The starting design was a 64-residue, three-helix minibinder modelled against alpha-ribazole phosphatase from Sphingomonas.

Target sequence: MSGIVLHLLRHGITEADGRLIGRTDAQPLAEGVDACVARANGLAVDAVVSSDRARSAVPARQIAAALSLEAGEDPRWRELDFGAWDGLSFDAIDAEALAAFQAEPARHVPPGGETWPALVARVGDAIDAIDRPTLVVTHGGAMRAALASLCTFDFPHLWNIALPHAALLSLRVWPGTPRVGQIIGLVT

Starting binder sequence: MDDDDDKDDKDLASNAFFKMYFLRQIKEIKKKNGDDSPEIRKLIKRFAKWMKENGNDSLSEFFN

Predicted complex (target, then binder):
């Protein structure tokens, strides 16, 4: 009973450091792209996928080229849609609203954005499409949504896992409805 | 020489410990009292005050 290995790589640093970014297409910095490429060096995968945001797609294309693969894009791997909070510095967002969202992310939503369960659901759908060893270049929230989906972590538990820029989280994923996974590696 | 020193609480760059602590407390109260209780609303306000005083940069560590 073998599973498929799924590697999740958080994009590197971007021009939008210090801001909360979801849909805003913040550009990666060269240093951030280089960190992702170095982290993914020599991975044994049959596919490379990213979200359709430049900060994940640019490093994914370079990684895929280095592995003699082509990169695909799947918008289901986007970061949480932060709605009206998108692009704001954290001081510009109401602290009570931020606290409520973090405390009860199923009940509170960034204005015009998406709920945490909605992110978990669309990432779960993207994972269901994976049928071979795959690297996904994605975002901190999407990686945590994958853990919630595959490992049944509640939102508070996901704060226990550090996923800095260019962190590589590796899971073994088994078929099923729902699919289940096991963390087999973390490189920060 | 004053030993009442909360500088180290603000020094914790991760501040993740205090955030995890608040989130765990909320989860426990929800189990006891349900999702929409005065205790939960009070704790959310305390959490908001703490975040305002200590910065919100840990949210970008979780997301982005």

All structures and changes in binding described here were computed, not measured.

The binder's first helix lay against target residues Q102, A103, P156 and W159, while its second followed the alanine-rich target helix from A95 to Q102. The third helix and tail reached into a pocket, where binder F62 and F63 met target W116, F155 and their neighbours. The binder's backbone from S60 to N64 made hydrogen bonds to the target, notably to R10 and R144.

## Mutant 1: positions 24, 61 and 63

Changing R to E at position 24, E to P at 61 and F to S at 63 weakened predicted binding. No reliable pose emerged. Binder F63 had nestled among target F82, F101, W116 and F155, a space serine cannot fill, and proline may have distorted the backbone that bonded to target R10 and R144. Binder R24 had only grazed the target. The starting sequence remained the working design.

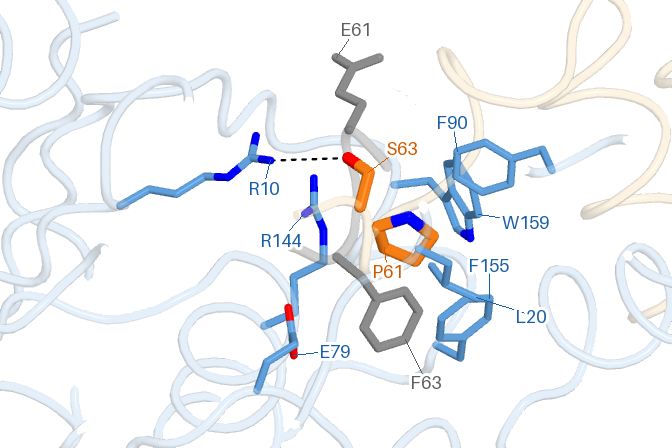
F to S at 63 and E to P at 61 near target R10, E79 and F155, with old side chains gray, new ones orange and target residues blue. Each close-up shows one of several predicted models, with close polar atoms joined by dashes; a bond that most other predictions lack is treated as absent in the text.

## Mutant 2: positions 20 and 61

With M to I at position 20 and E to L at 61, predicted binding was essentially unchanged, and neither mutation was kept. Isoleucine covered target W159 and N160 as methionine had. Leucine retained the backbone hydrogen bond to target R144, though not the one to R10, suggesting that the glutamate side chain was dispensable.

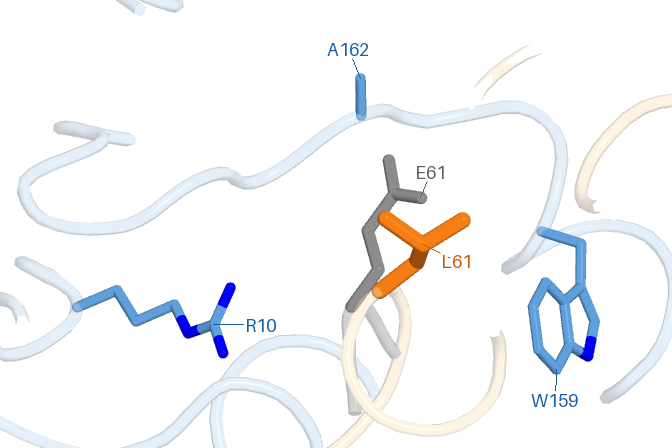
E to L at 61, with target R10, W159 and A162.

## Mutant 3: positions 23, 61 and 62

L to F at position 23, E to V at 61 and F to K at 62 brought a large predicted loss. The binder could no longer be placed with confidence. Its F62 had lain against target W116, F155, L158 and W159, and lysine would put a charge in that oily pocket, beside the target's positive R144. This was a plausible cause, although the other mutations may have contributed.

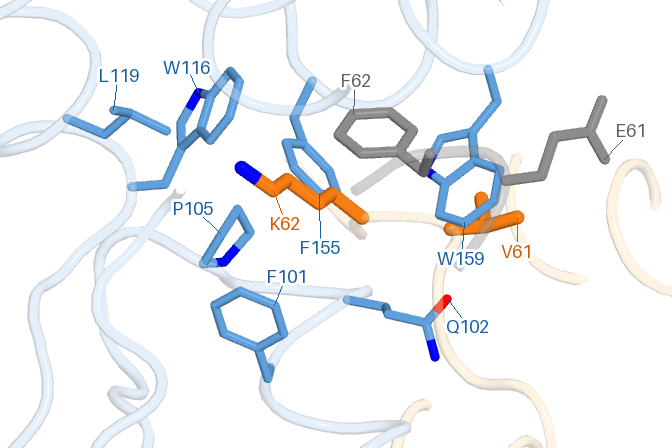
F to K at 62 and E to V at 61, laid onto the earlier design's pose, with target W116, F155 and W159.

## Mutant 4: positions 35 and 56

Two loop mutations, D to S at position 35 and N to D at 56, made predicted binding much stronger. Serine settled against target R107, which aspartate had only brushed. Position 56 gave up its hydrogen bond to the backbone of target F90 and its packing on L98, while binder N64 gained a backbone hydrogen bond to target H11. These contacts did not readily explain so large a gain. The mutant became the working design.

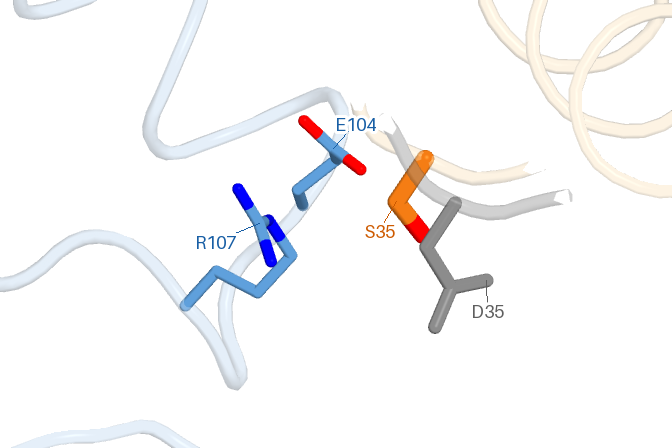
D to S at 35, with target E104 and R107.

## Mutant 5: positions 44 and 47

The modelled interface deteriorated with I to T at position 44 and F to T at 47, both in the second helix. Binder T44 still touched target A99 and A100 but no longer A103, and T47 lost the ring's contacts with target A99 and Q102. An alanine-rich surface offers little relief, so the binder probably had to supply the nonpolar bulk.

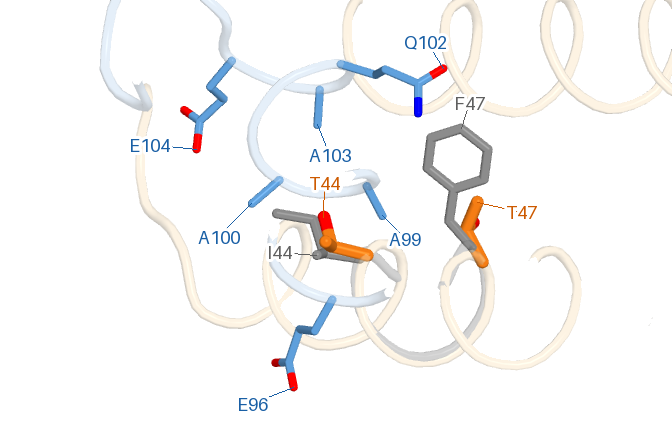
I to T at 44 and F to T at 47, with target A99, A100, Q102 and A103.

## Mutant 6: positions 57 and 61

The mutant carrying D to I at position 57 and E to R at 61 ranked lower. Both third-helix positions kept their contacts, with target F90 and R10 respectively, but binder F62 left target W116 and binder N64 lost its bond to target H11. An added positive charge near the target's R10 may have unsettled the tail.

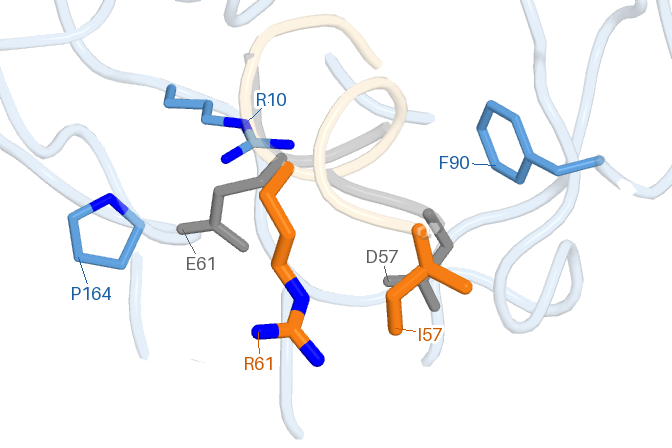
E to R at 61 and D to I at 57, with target R10, F90 and P164.

## Mutant 7: positions 48 and 61

Pairing A to N at position 48 with E to R at 61 gave a far poorer predicted binder. Its placement was uncertain. Binder A48 had sat against target A95 and E96, where a larger, polar residue might fit badly. Since arginine at 61 had allowed a pose in mutant 6, suspicion fell on the asparagine or the combination.

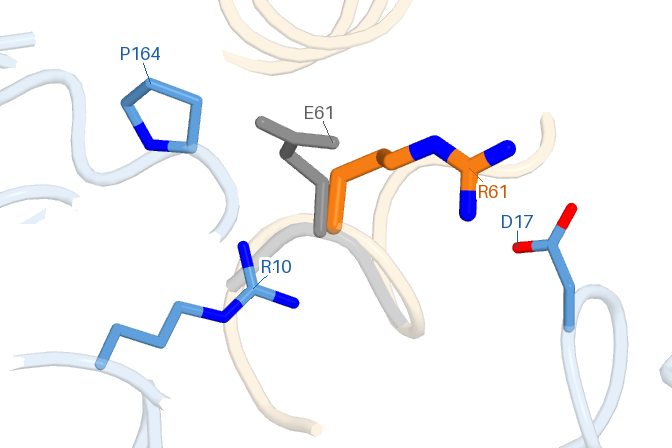
E to R at 61, with target R10, D17 and P164.

## Mutant 8: positions 36 and 62

Predicted binding was weaker after D to S at position 36 and F to M at 62. Serine gave up the loop's salt bridge to target R107. Methionine preserved the backbone hydrogen bonds and much of the packing at 62 but missed target W116. Losing either the charge pair or the aromatic contact could have accounted for the result.

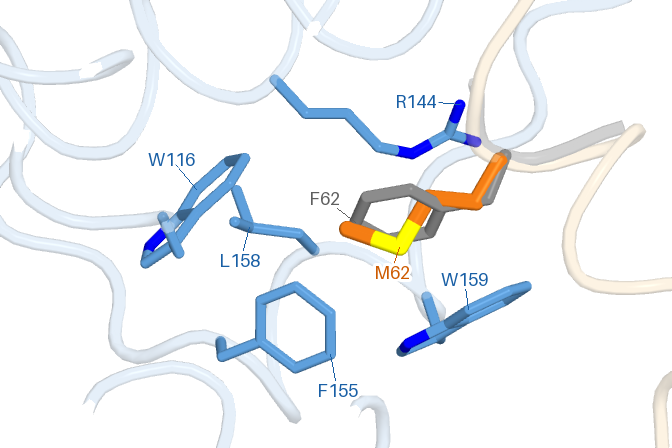
F to M at 62, with target W116, R144, F155, L158 and W159.

## Mutant 9: positions 23, 33 and 59

A predicted gain followed L to M at position 23, N to H at 33 and L to I at 59. Flexible methionine added target P156 to the leucine's contacts with Q102 and W159. Isoleucine at 59 exchanged target L20 and W159 for L98, keeping F90, F101 and Q102. Position 33 made no lasting contact either way, so a better nonpolar fit seemed the likelier explanation. All three mutations entered the working design.

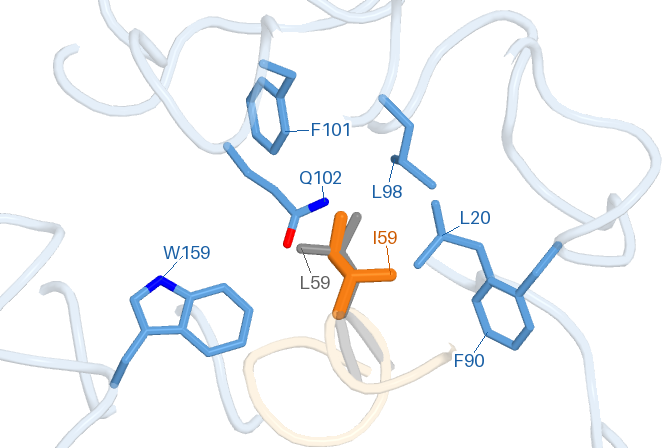
L to I at 59, with target L20, F90, L98, F101 and Q102.

## Mutant 10: positions 57, 58 and 60

With D to Y at position 57, S to V at 58 and S to R at 60, the modelled interface deteriorated sharply. The new side chains all found partners: tyrosine lay on target F90 and D91, valine on W159, and arginine formed a salt bridge with target D17. However, binder K19 lost its hold on target Q102 and W159, so the bulkier third helix may have displaced the first.

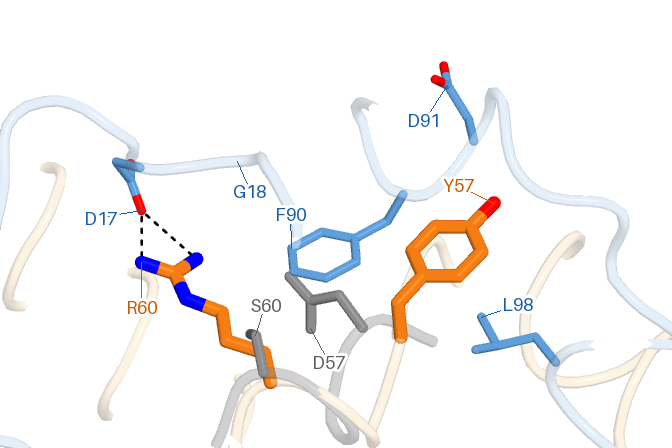
S to R at 60 and D to Y at 57, with target D17, F90 and D91.

## Mutant 11: positions 26, 40 and 61

The combination of I to M at position 26, I to R at 40 and E to L at 61 ranked far lower. Methionine stayed on target A103, and leucine again lost the backbone bond to target R10, a change tolerated in mutant 2. Arginine formed a salt bridge with target E104 but also approached the target's positive R107, and repulsion may have outweighed the new pairing.

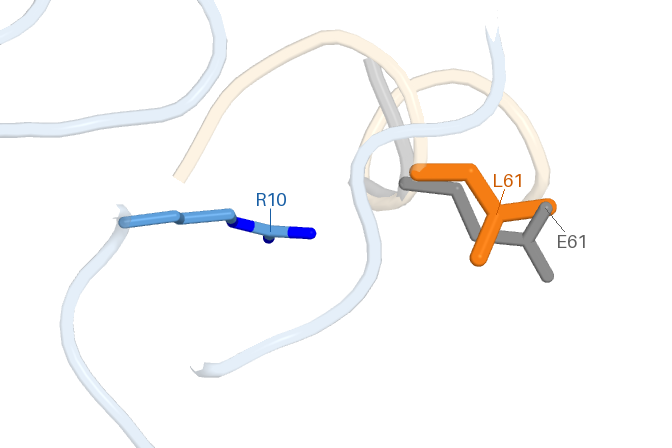
E to L at 61, with target R10.

## Mutant 12: positions 26, 48 and 60

Predicted binding was much weaker with I to M at position 26, A to F at 48 and S to Y at 60. Methionine added target E104, phenylalanine stayed on A95 and E96, and tyrosine reached target R19 and L20. Meanwhile binder S35 lost its hydrogen bond to target E104, and binder K45 left target E96. Large rings replacing small residues may have shifted the whole binder.

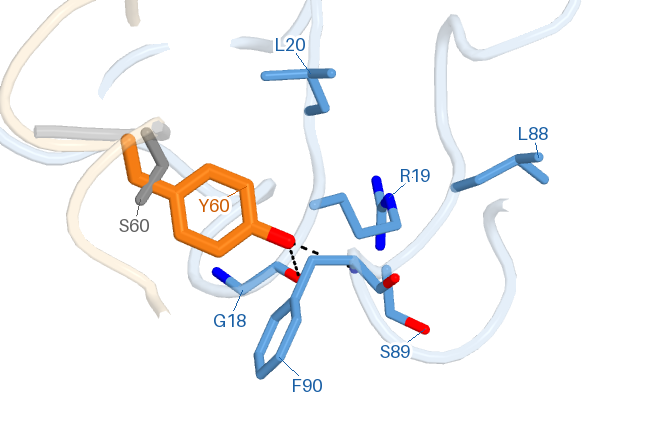
S to Y at 60, with target R19, L20 and F90.

## Mutant 13: positions 26, 40 and 41

The modelled interface improved with I to F at position 26, I to M at 40 and R to K at 41. The partners stayed the same, target A103 for position 26 and target E104 for 40, while 41 had no stable contact. The ring may have covered the alanine more fully, and methionine, unlike the earlier arginine, brought no charge near target R107. All three were carried into the working design.

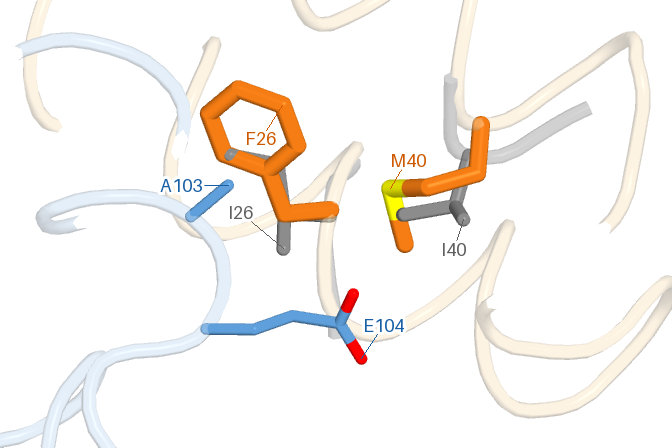
I to F at 26 and I to M at 40, with target A103 and E104.

## Mutant 14: positions 13, 20 and 62

Mutating A to D at position 13, M to V at 20 and F to Y at 62 produced a predicted loss. Position 13 made no steady contact, and the shorter valine scarcely reached target N160. Tyrosine kept target R144 and W159 but lost W116, F155 and L158, perhaps because its hydroxyl suited the nonpolar pocket poorly.

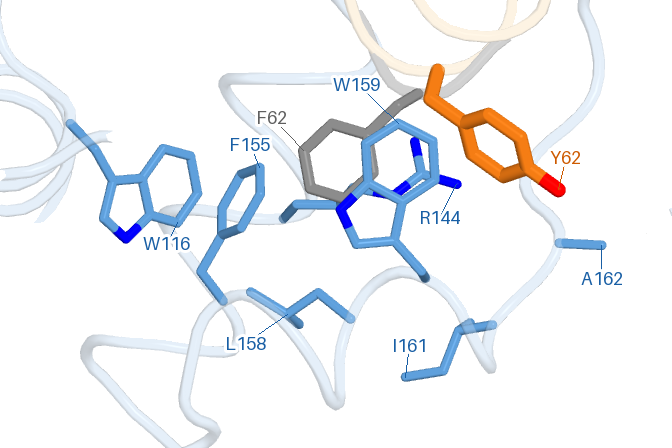
F to Y at 62, with target W116, R144, F155, L158 and W159.

## Mutant 15: positions 19, 60 and 61

K to F at position 19, S to R at 60 and E to T at 61 made a poorer predicted binder. Phenylalanine touched target Q102 but could not replace lysine's hydrogen bond to it. Arginine left target F90 for G18 and R19, and threonine lost the backbone bond to target R144. Hydrogen bonds along the binder's tail also rearranged, suggesting that it had been reseated less favourably.

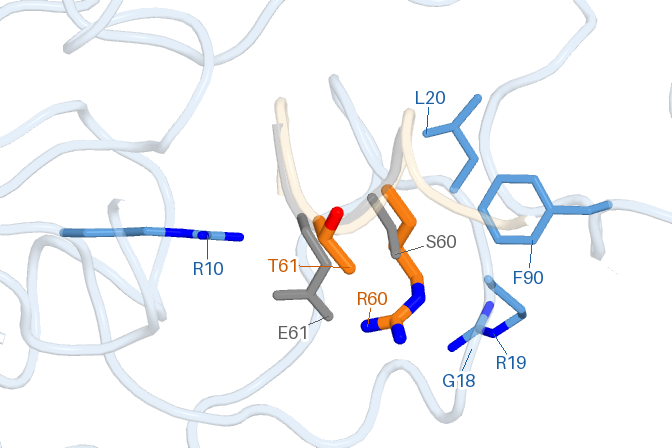
S to R at 60 and E to T at 61, with target R10, G18, R19 and F90.

## Mutant 16: positions 30, 48 and 63

A large predicted loss came with K to L at position 30, A to M at 48 and F to I at 63. No dependable pose was found. Binder K30 had hardly engaged target E104, making the other sites likelier causes. Isoleucine lacked the ring that had fitted among the target's aromatic residues, and methionine may have crowded target A95 and E96.

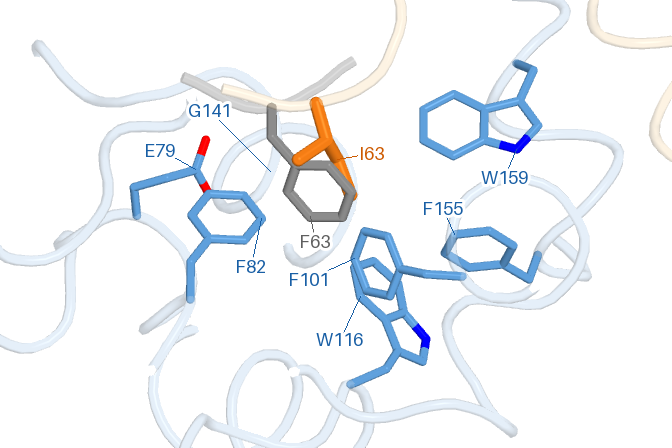
F to I at 63, with target F82, F101, W116 and F155.

## Mutant 17: positions 24 and 55

R to Q at position 24 and G to A at 55 left the ranking about level and were not retained. Neither position held a consistent contact before or after. A salt bridge appeared between binder E61 and target R10, without evident benefit.

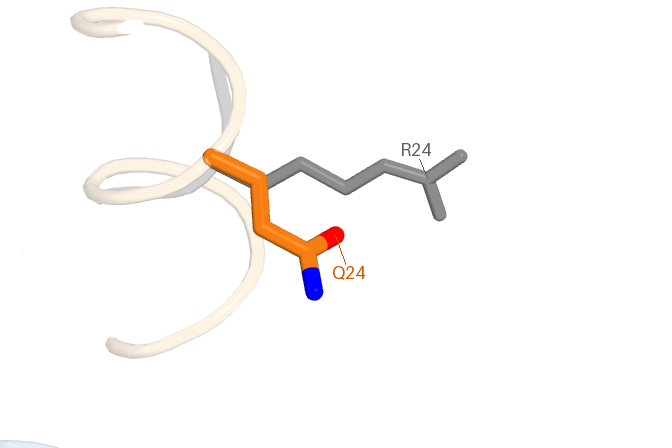
R to Q at 24, with no target residue close enough to be drawn.

## Mutant 18: positions 19, 61 and 62

The mutant with K to F at position 19, E to T at 61 and F to Y at 62 ranked lower and was set aside. Position 19 lost its hydrogen bond to target Q102, and 61 its backbone bond to target R144. Tyrosine again lost target W116, F155 and L158, this time along with the backbone bond to G141, strengthening the inference that the pocket preferred phenylalanine.

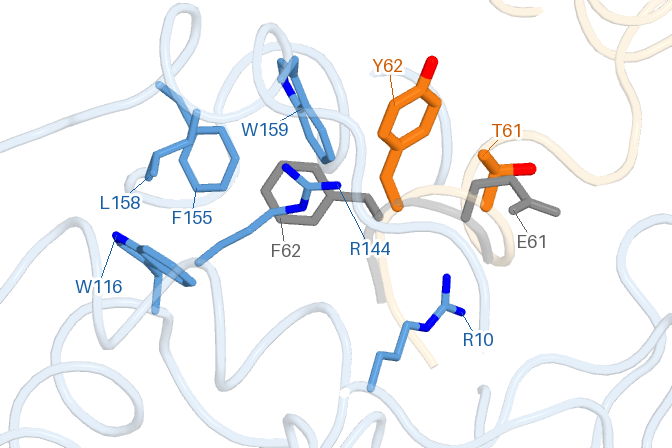
F to Y at 62 and E to T at 61, with target R10, W116, R144 and F155.

## The final design and the target's preferences

The best design was mutant 13, which included the mutations of mutants 4 and 9 and ranked far higher than the start.

Final binder sequence: MDDDDDKDDKDLASNAFFKMYFMRQFKEIKKKHGSDSPEMKKLIKRFAKWMKENGDDSISEFFN

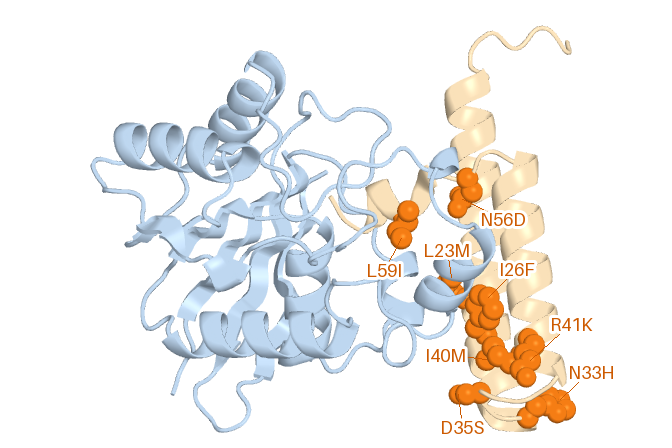
The whole final complex, with the target pale blue, the binder pale orange and side chains that differ from the start as orange spheres.

The predictions favoured phenylalanine at binder positions 62 and 63, seated in the target's aromatic pocket, with the surrounding backbone bonded to target R10 and R144. Along the target helix from L98 to A103, they favoured substantial nonpolar side chains, supplied by binder M23, F26, I44, F47, M51 and I59. The favoured polar pairings joined binder K19 to target Q102, binder S35 to target E104 and binder D36 to target R107. Aspartate at binder position 56 accompanied the largest predicted gain, though its role was unclear.

Because mutations came in groups, each preference remained an inference. The predictions argued against replacing either pocket phenylalanine, shrinking binder positions 44 and 47, enlarging A48 or S60, or placing arginine at 40 or 61 near the target's own arginines. Extra contacts were a poor guide when they came at the expense of existing ones.